Biochemist: What surface does the binder cover on this tail assembly chaperone?

The target sequence is: MPTIRFSEGARLKGKRFKQGETAVLSNEDVNFLVGKGLGVIEGLIETVDDNGQGDDSLDVAKIIDENWTHKELLEDVESTDIDVDKSLTKGKMIAAIIESNQEQKLLEMLEEE

The starting minibinder is: SEEEERFLEFLKRSSSPQIRSMGEFFLYQVERLRRILERKGGSPEAYERFEMLVRMIYLNLKRKVRRFYREQRERENQ

Co-folded model of the target and the binder:
């Protein structure tokens, strides 16, 4: 999991962080903070994402979870013809998209931009 | 691909530490996926999945970088 140094004061999941503070955060949180310019990566701790059997390390759900916030996913779902219950949590919404084989629609939308 | 590699080089050379961090995180994710592909023996199905995932990460990141610079310009114009 990456270590982030906050470039500005920020609130994340109800917790406030001050400029200059560091934290080890999930890939999702890192992606959000860096994408908004609120933090920079100070270190990358290799996570041993397991290589055990059934480990699905080429896991589409994991990549979407790490690279989209819930809000960003909702915006993109609304910009596409993906049919999913938008009241679900992010994780459940991702699972539903994948079960219905609609993840390619996200890629197609991104390709059009 | 060459497009993705050129984009990574652009990010690495940015004067913005935020943009450089985006490049570091992109590379981190791609390298993780590449190691997994190697472990799975590089079957055609695994390779196709790998390429799809890298493309998704790349395009989403490119969109975020464009947004970052747009917001930067707007802030400076105020």
């Amino acid at each position: 999991m990456p270590t982030i140094r906050f470039s500005e004061g920020a609130r994340l999941k109800g917790k406030r962080f001050k400029q200059g503070e560091t934290a080890v955060l999930s890939n999702e949180d890192v992606n959000f903070l860096v994408g908004k310019g609120l933090g920079v990566i100070e270190g990358l701790i290799e996570t041993v994402d397991d290589n055990g059997q059934g480990d699905d390390s080429l896991d589409v759900a994991k990549i979407i979870d790490e690279n989209w916030t819930h809000k960003e996913l909702l915006e993109d779902v609304e910009s596409t013809d993906i049919d999913v219950d938008k009241s679900l949590t992010k994780g459940k919404m991702i699972a539903a998209i994948i079960e219905s084989n609609q993840e390619q629609k996200l890629l197609e939308m991104l390709e059009e931009e | 691909s060459e497009e993705e590699e050129r984009f990574l080089e652009f990010l690495k050379r940015s004067s913005s530490p935020q943009i450089r961090s985006m490049g570091e995180f992109f590379l981190y994710q791609v390298e993780r996926l590449r190691r997994i592909l190697e472990r799975k023996g590089g079957s055609p199905e695994a390779y196709e999945r790998f390429e799809m995932l890298v493309r998704m990460i790349y395009l989403n990141l490119k969109r975020k970088v464009r947004r970052f610079y747009r917001e930067q310009r707007e802030r400076e114009n105020q």

Structural biologist: Binder helix 2 lies across target V34, V40 and I41, then joins helix 3 over target L58, V60 and I63. Helix 3 continues past target L107 and L110, beside several acidic residues. All structures and changes in binding here are computed, not measured.

Biochemist: What does the first trial, R39K/K40I/M52E, do?

Structural biologist: It is predicted to be tolerated, with no clear gain, so the starting design remains the current lead. On helix 2, K39 gains a salt bridge to target D56 and I40 reaches target L58. On helix 3, E52 replaces marginal contacts with a hydrogen bond to target Q104. New contacts evidently need not bring an advantage.

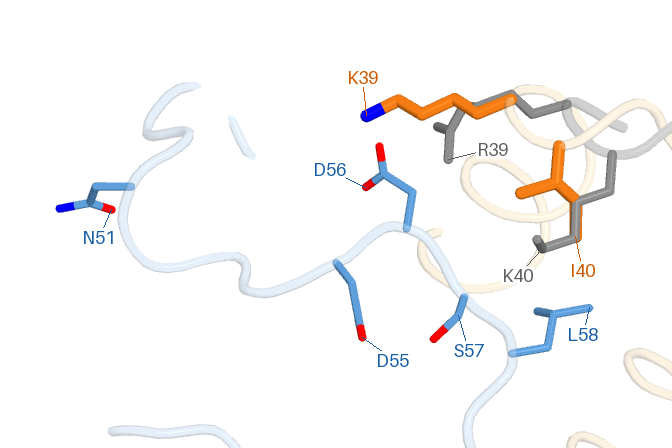
R39K and K40I near target D56 and L58, with old side chains gray, new ones orange and target residues blue. These views use one predicted model apiece and draw its polar contacts as dashes; the text goes by what most predictions agree on, which may be fewer bonds.

Biochemist: And F50V/R63L/R67Q, on helix 3?

Structural biologist: Predicted affinity is much lower, and no reliable bound arrangement emerges. Binder F50 and R67 only grazed the target, but R63 paired with target D76 and E113. Leucine cannot form those salt bridges, a plausible cause, though this trial doesn't isolate it.

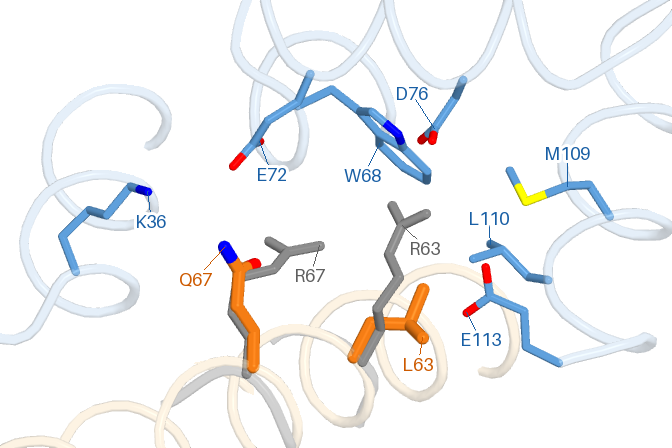
R63L and R67Q, overlaid on the earlier pose, near target E72, D76 and E113.

Biochemist: What about I57N alone?

Structural biologist: It is predicted to be severely damaging. Binder I57, on helix 3, rested against target I63, and the variant cannot be placed with confidence. Putting a polar amide into that hydrophobic contact is probably costly.

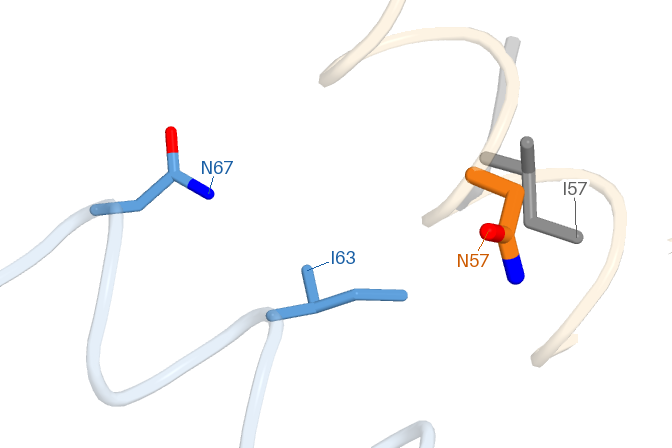
I57N beside target I63 and N67.

Biochemist: How does F25N, on helix 2, fare?

Structural biologist: The predicted effect is positive, making this the current lead. The ring lay against target N27, V30, N31 and I41. Asparagine instead touches target V34 and V40 and hydrogen-bonds to the backbone of target G39 and I41. Binder S21 loses contacts there, but the smaller side chain may let the helix settle more favorably.

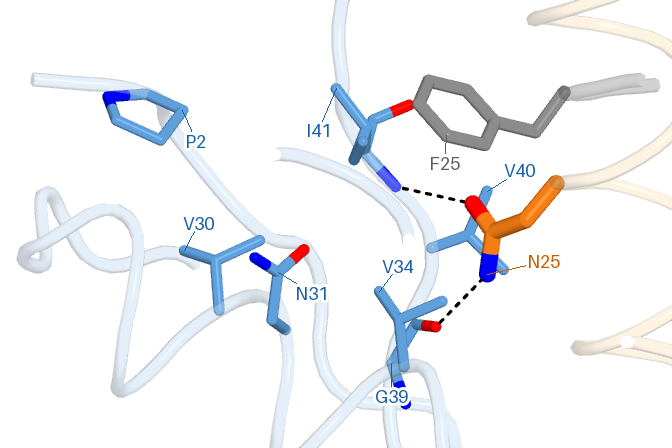
F25N among target V34, G39, V40 and I41.

Biochemist: Next is R6E/N25R/L53I, one edit per helix.

Structural biologist: That is expected to reduce affinity. Binder position 6 has no persistent contact either way, and I53 keeps leucine's partners, target L58, V60 and I63. R25 trades asparagine's contacts for a hydrogen bond to the target E66 backbone. The long arginine may fit poorly, but the other edits could contribute.

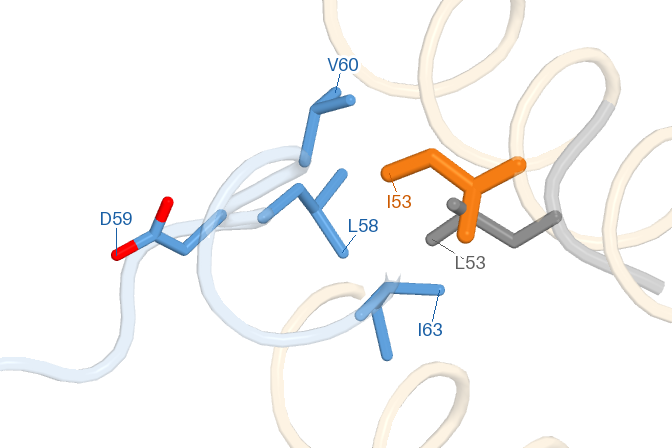
L53I with target L58, V60 and I63.

Biochemist: What happens with M22E/L53P/K64R?

Structural biologist: The predicted effect is strongly negative, with no dependable pose. Binder M22 touched target K36 and G37, while K64 bonded to target E72 and the N67 backbone. Proline is my main suspect, since it could break helix 3 just where L53 meets the hydrophobic patch.

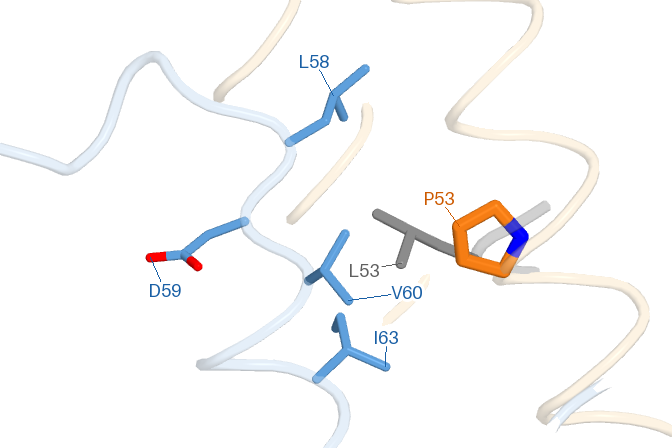
L53P, superimposed on the earlier pose, near target L58, V60 and I63.

Biochemist: And Q29N, on helix 2?

Structural biologist: Predicted affinity is far lower. Glutamine hydrogen-bonded to target N67, whereas asparagine, one methylene shorter, only brushes it. Binder L33 also loses target L58, binder I57 loses target I63, and a salt bridge to target D56 disappears. The amide's reach seems to help seat both helices.

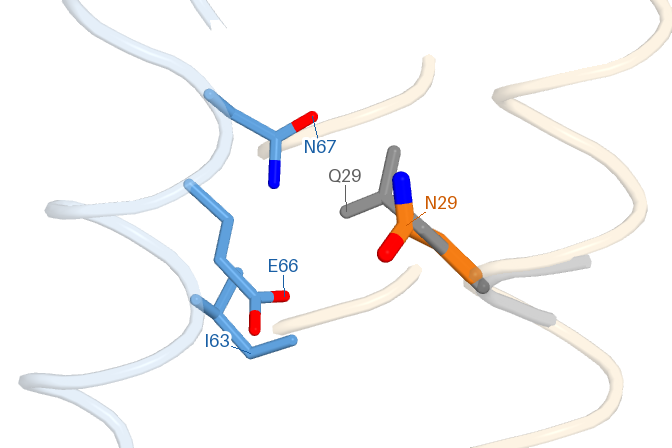
Q29N near target I63, E66 and N67.

Biochemist: What of R49Y/I57L/E71R, all on helix 3?

Structural biologist: Together they are predicted to be very damaging, leaving the binding geometry uncertain. Binder R49 leaned on target L58, I57 met target I63 and N67, and E71 had no lasting partner. A rigid ring may be a poor substitute for flexible R49, but the edits can't be separated here.

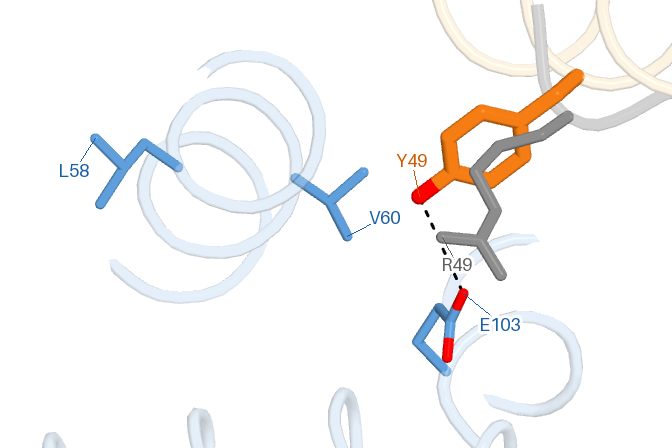
R49Y near target L58, V60 and E103.

Biochemist: How about N25I/L53M/R63T?

Structural biologist: This is expected to reduce affinity sharply, and yields no trustworthy complex. Isoleucine cannot make binder N25's side-chain hydrogen bonds, methionine reshapes the contact with target L58, V60 and I63, and threonine cannot form a salt bridge with target D76. Any of these could matter.

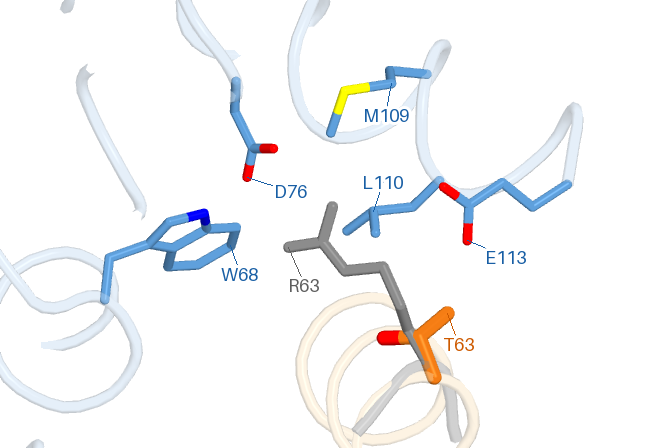
R63T, placed on the earlier pose, near target D76, L110 and E113.

Biochemist: And L33F/R66Q?

Structural biologist: The predicted effect is heavily negative, again without a credible pose. On helix 2, L33 fitted against target L58 and I63, where phenylalanine may be too bulky. On helix 3, glutamine removes the charge that paired with target E113.

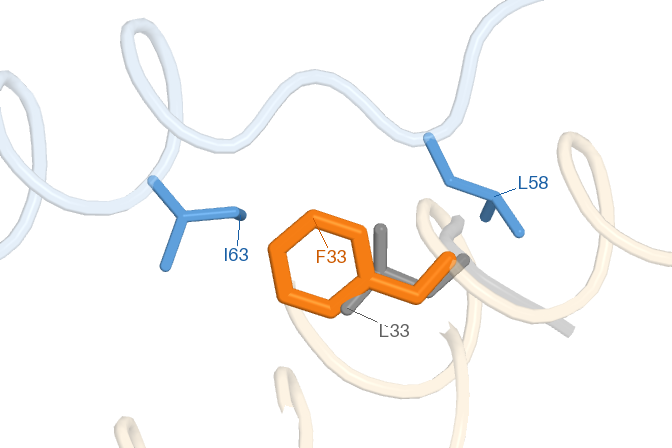
L33F, overlaid on the earlier pose, beside target L58 and I63.

Biochemist: What does E24A/K40L/I57L give?

Structural biologist: It is predicted to be advantageous and becomes the current lead. Binder L40 contacts target L58, where lysine touched target S57, plausibly extending the hydrophobic interface. L57 keeps target I63 and N67, so leucine can be accommodated there. A24 gives up glutamate's contact with target V40, while binder S21 regains its hydrogen bond to the target I41 backbone. No single edit can take the credit.

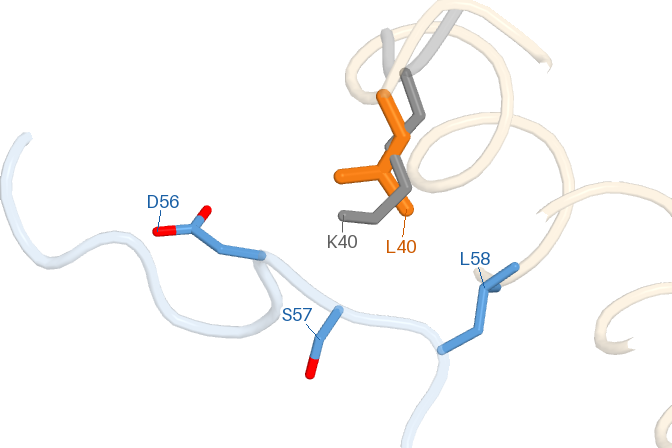
K40L near target S57 and L58, with the old binder laid onto the new pose.

Biochemist: Then N25L/E74R?

Structural biologist: Predicted affinity is essentially unchanged, so neither edit is kept. In the current lead, binder N25 hydrogen-bonds to target N31 and touches target I41. Leucine lies against target V30 and N31 instead, apparently an even exchange. Position 74, on helix 3, makes no steady contact either way.

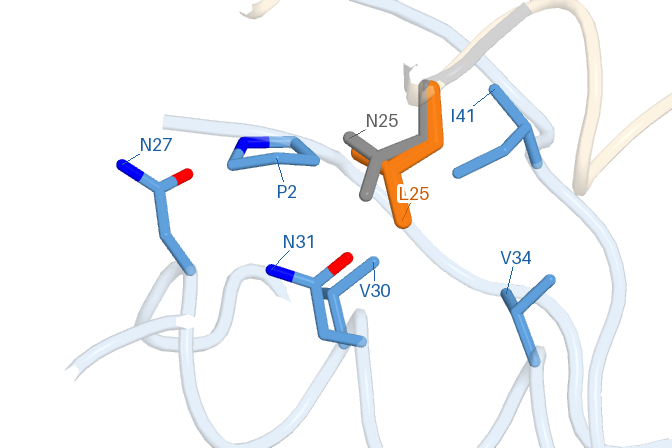
N25L among target V30, N31 and I41.

Biochemist: And P17E/N25L?

Structural biologist: This pair is expected to enhance affinity, and becomes the current lead. On helix 2, E17 keeps proline's contact with target V40 and adds a salt bridge to target R5. L25 again meets target V30 and N31, while binder R32 loses its bridge to target E66. Since N25L brought no gain alongside E74R, E17 is the likelier contributor, though it is not tested alone.

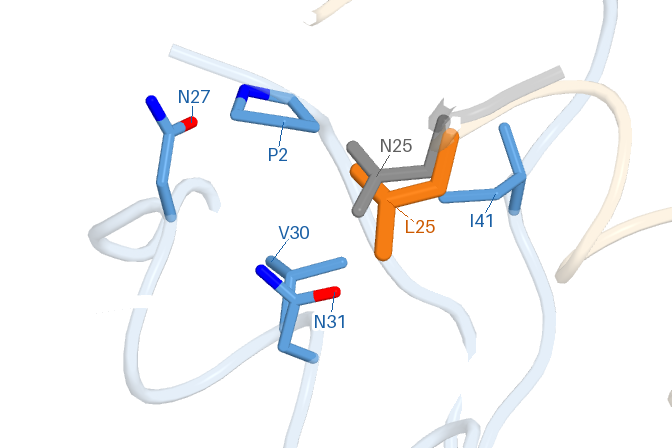
N25L near target N27, V30 and N31.

Biochemist: What does R70E do on helix 3?

Structural biologist: It is predicted to be tolerated, without benefit, and isn't kept. Neither side chain engages the target consistently, which probably explains why reversing the charge matters so little.

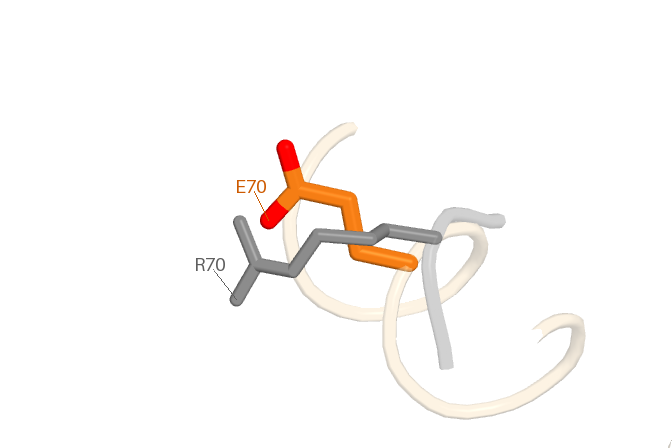
R70E, with no target residue close enough to draw.

Biochemist: And L37Y, on helix 2?

Structural biologist: The predicted effect is neutral, and the current lead stands. Both side chains merely skim target L58, so the ring finds nothing more to grip.

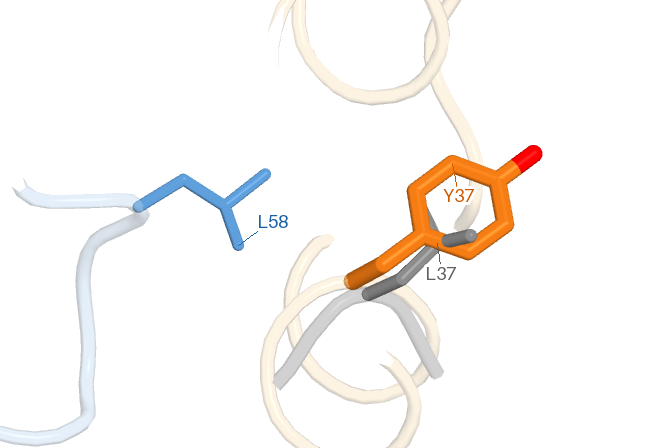
L37Y beside target L58.

Biochemist: How does Y28S/R39Y fare on the same helix?

Structural biologist: Predicted affinity is lower. Serine loses binder Y28's contact with target P2, and Y39 rests on target D56 in place of arginine's hydrogen bond to the target D55 backbone. Either loss might outweigh the restored bridge between binder R32 and target E66.

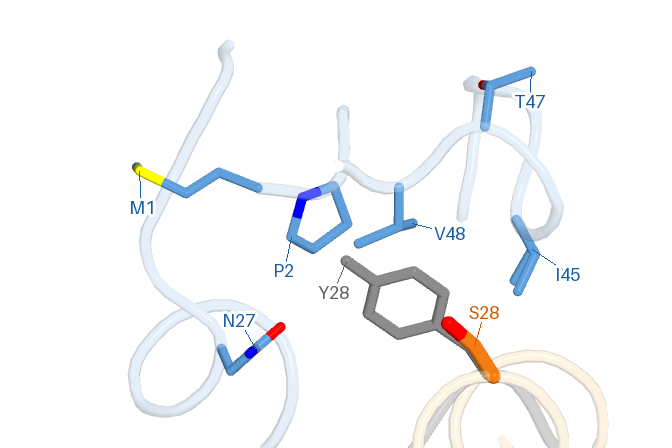
Y28S near target M1, P2 and N27.

Biochemist: Which design is best overall?

Structural biologist: The one carrying P17E/E24A/F25L/K40L/I57L. Its predicted affinity is far higher than the starting design's, and its interface is modelled with confidence.

Its sequence is: SEEEERFLEFLKRSSSEQIRSMGALFLYQVERLRRILERLGGSPEAYERFEMLVRMLYLNLKRKVRRFYREQRERENQ

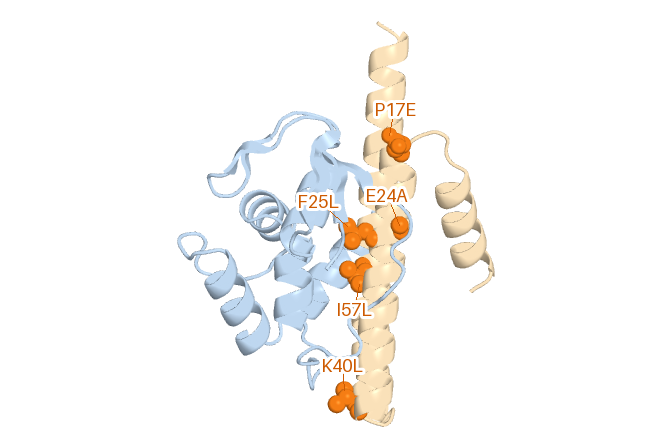
The final complex, with the target pale blue, the binder pale orange and side chains that differ from the start as orange spheres.

Biochemist: So what does this target want from a binder?

Structural biologist: The predictions favor aliphatic side chains at binder positions 33, 40, 53 and 57, around target L58, V60 and I63, with glutamine at 29 reaching target N67. Near the start of helix 2, they favor glutamate at 17 opposite target R5, serine at 21 against the target I41 backbone, and leucine or asparagine at 25. Binder Y28 and R39 are worth keeping too. Along helix 3, binder M56 and L59 cover target L107 and L110, while R55, R63 and R66 complement target D76, E111 and E113.

The clearest things to avoid are asparagine at binder 57 and a shortened amide at 29. Proline at 53, aromatic rings at 33 or 49, and loss of the charge at 63 or 66 also look unfavorable, though each appears only alongside other edits.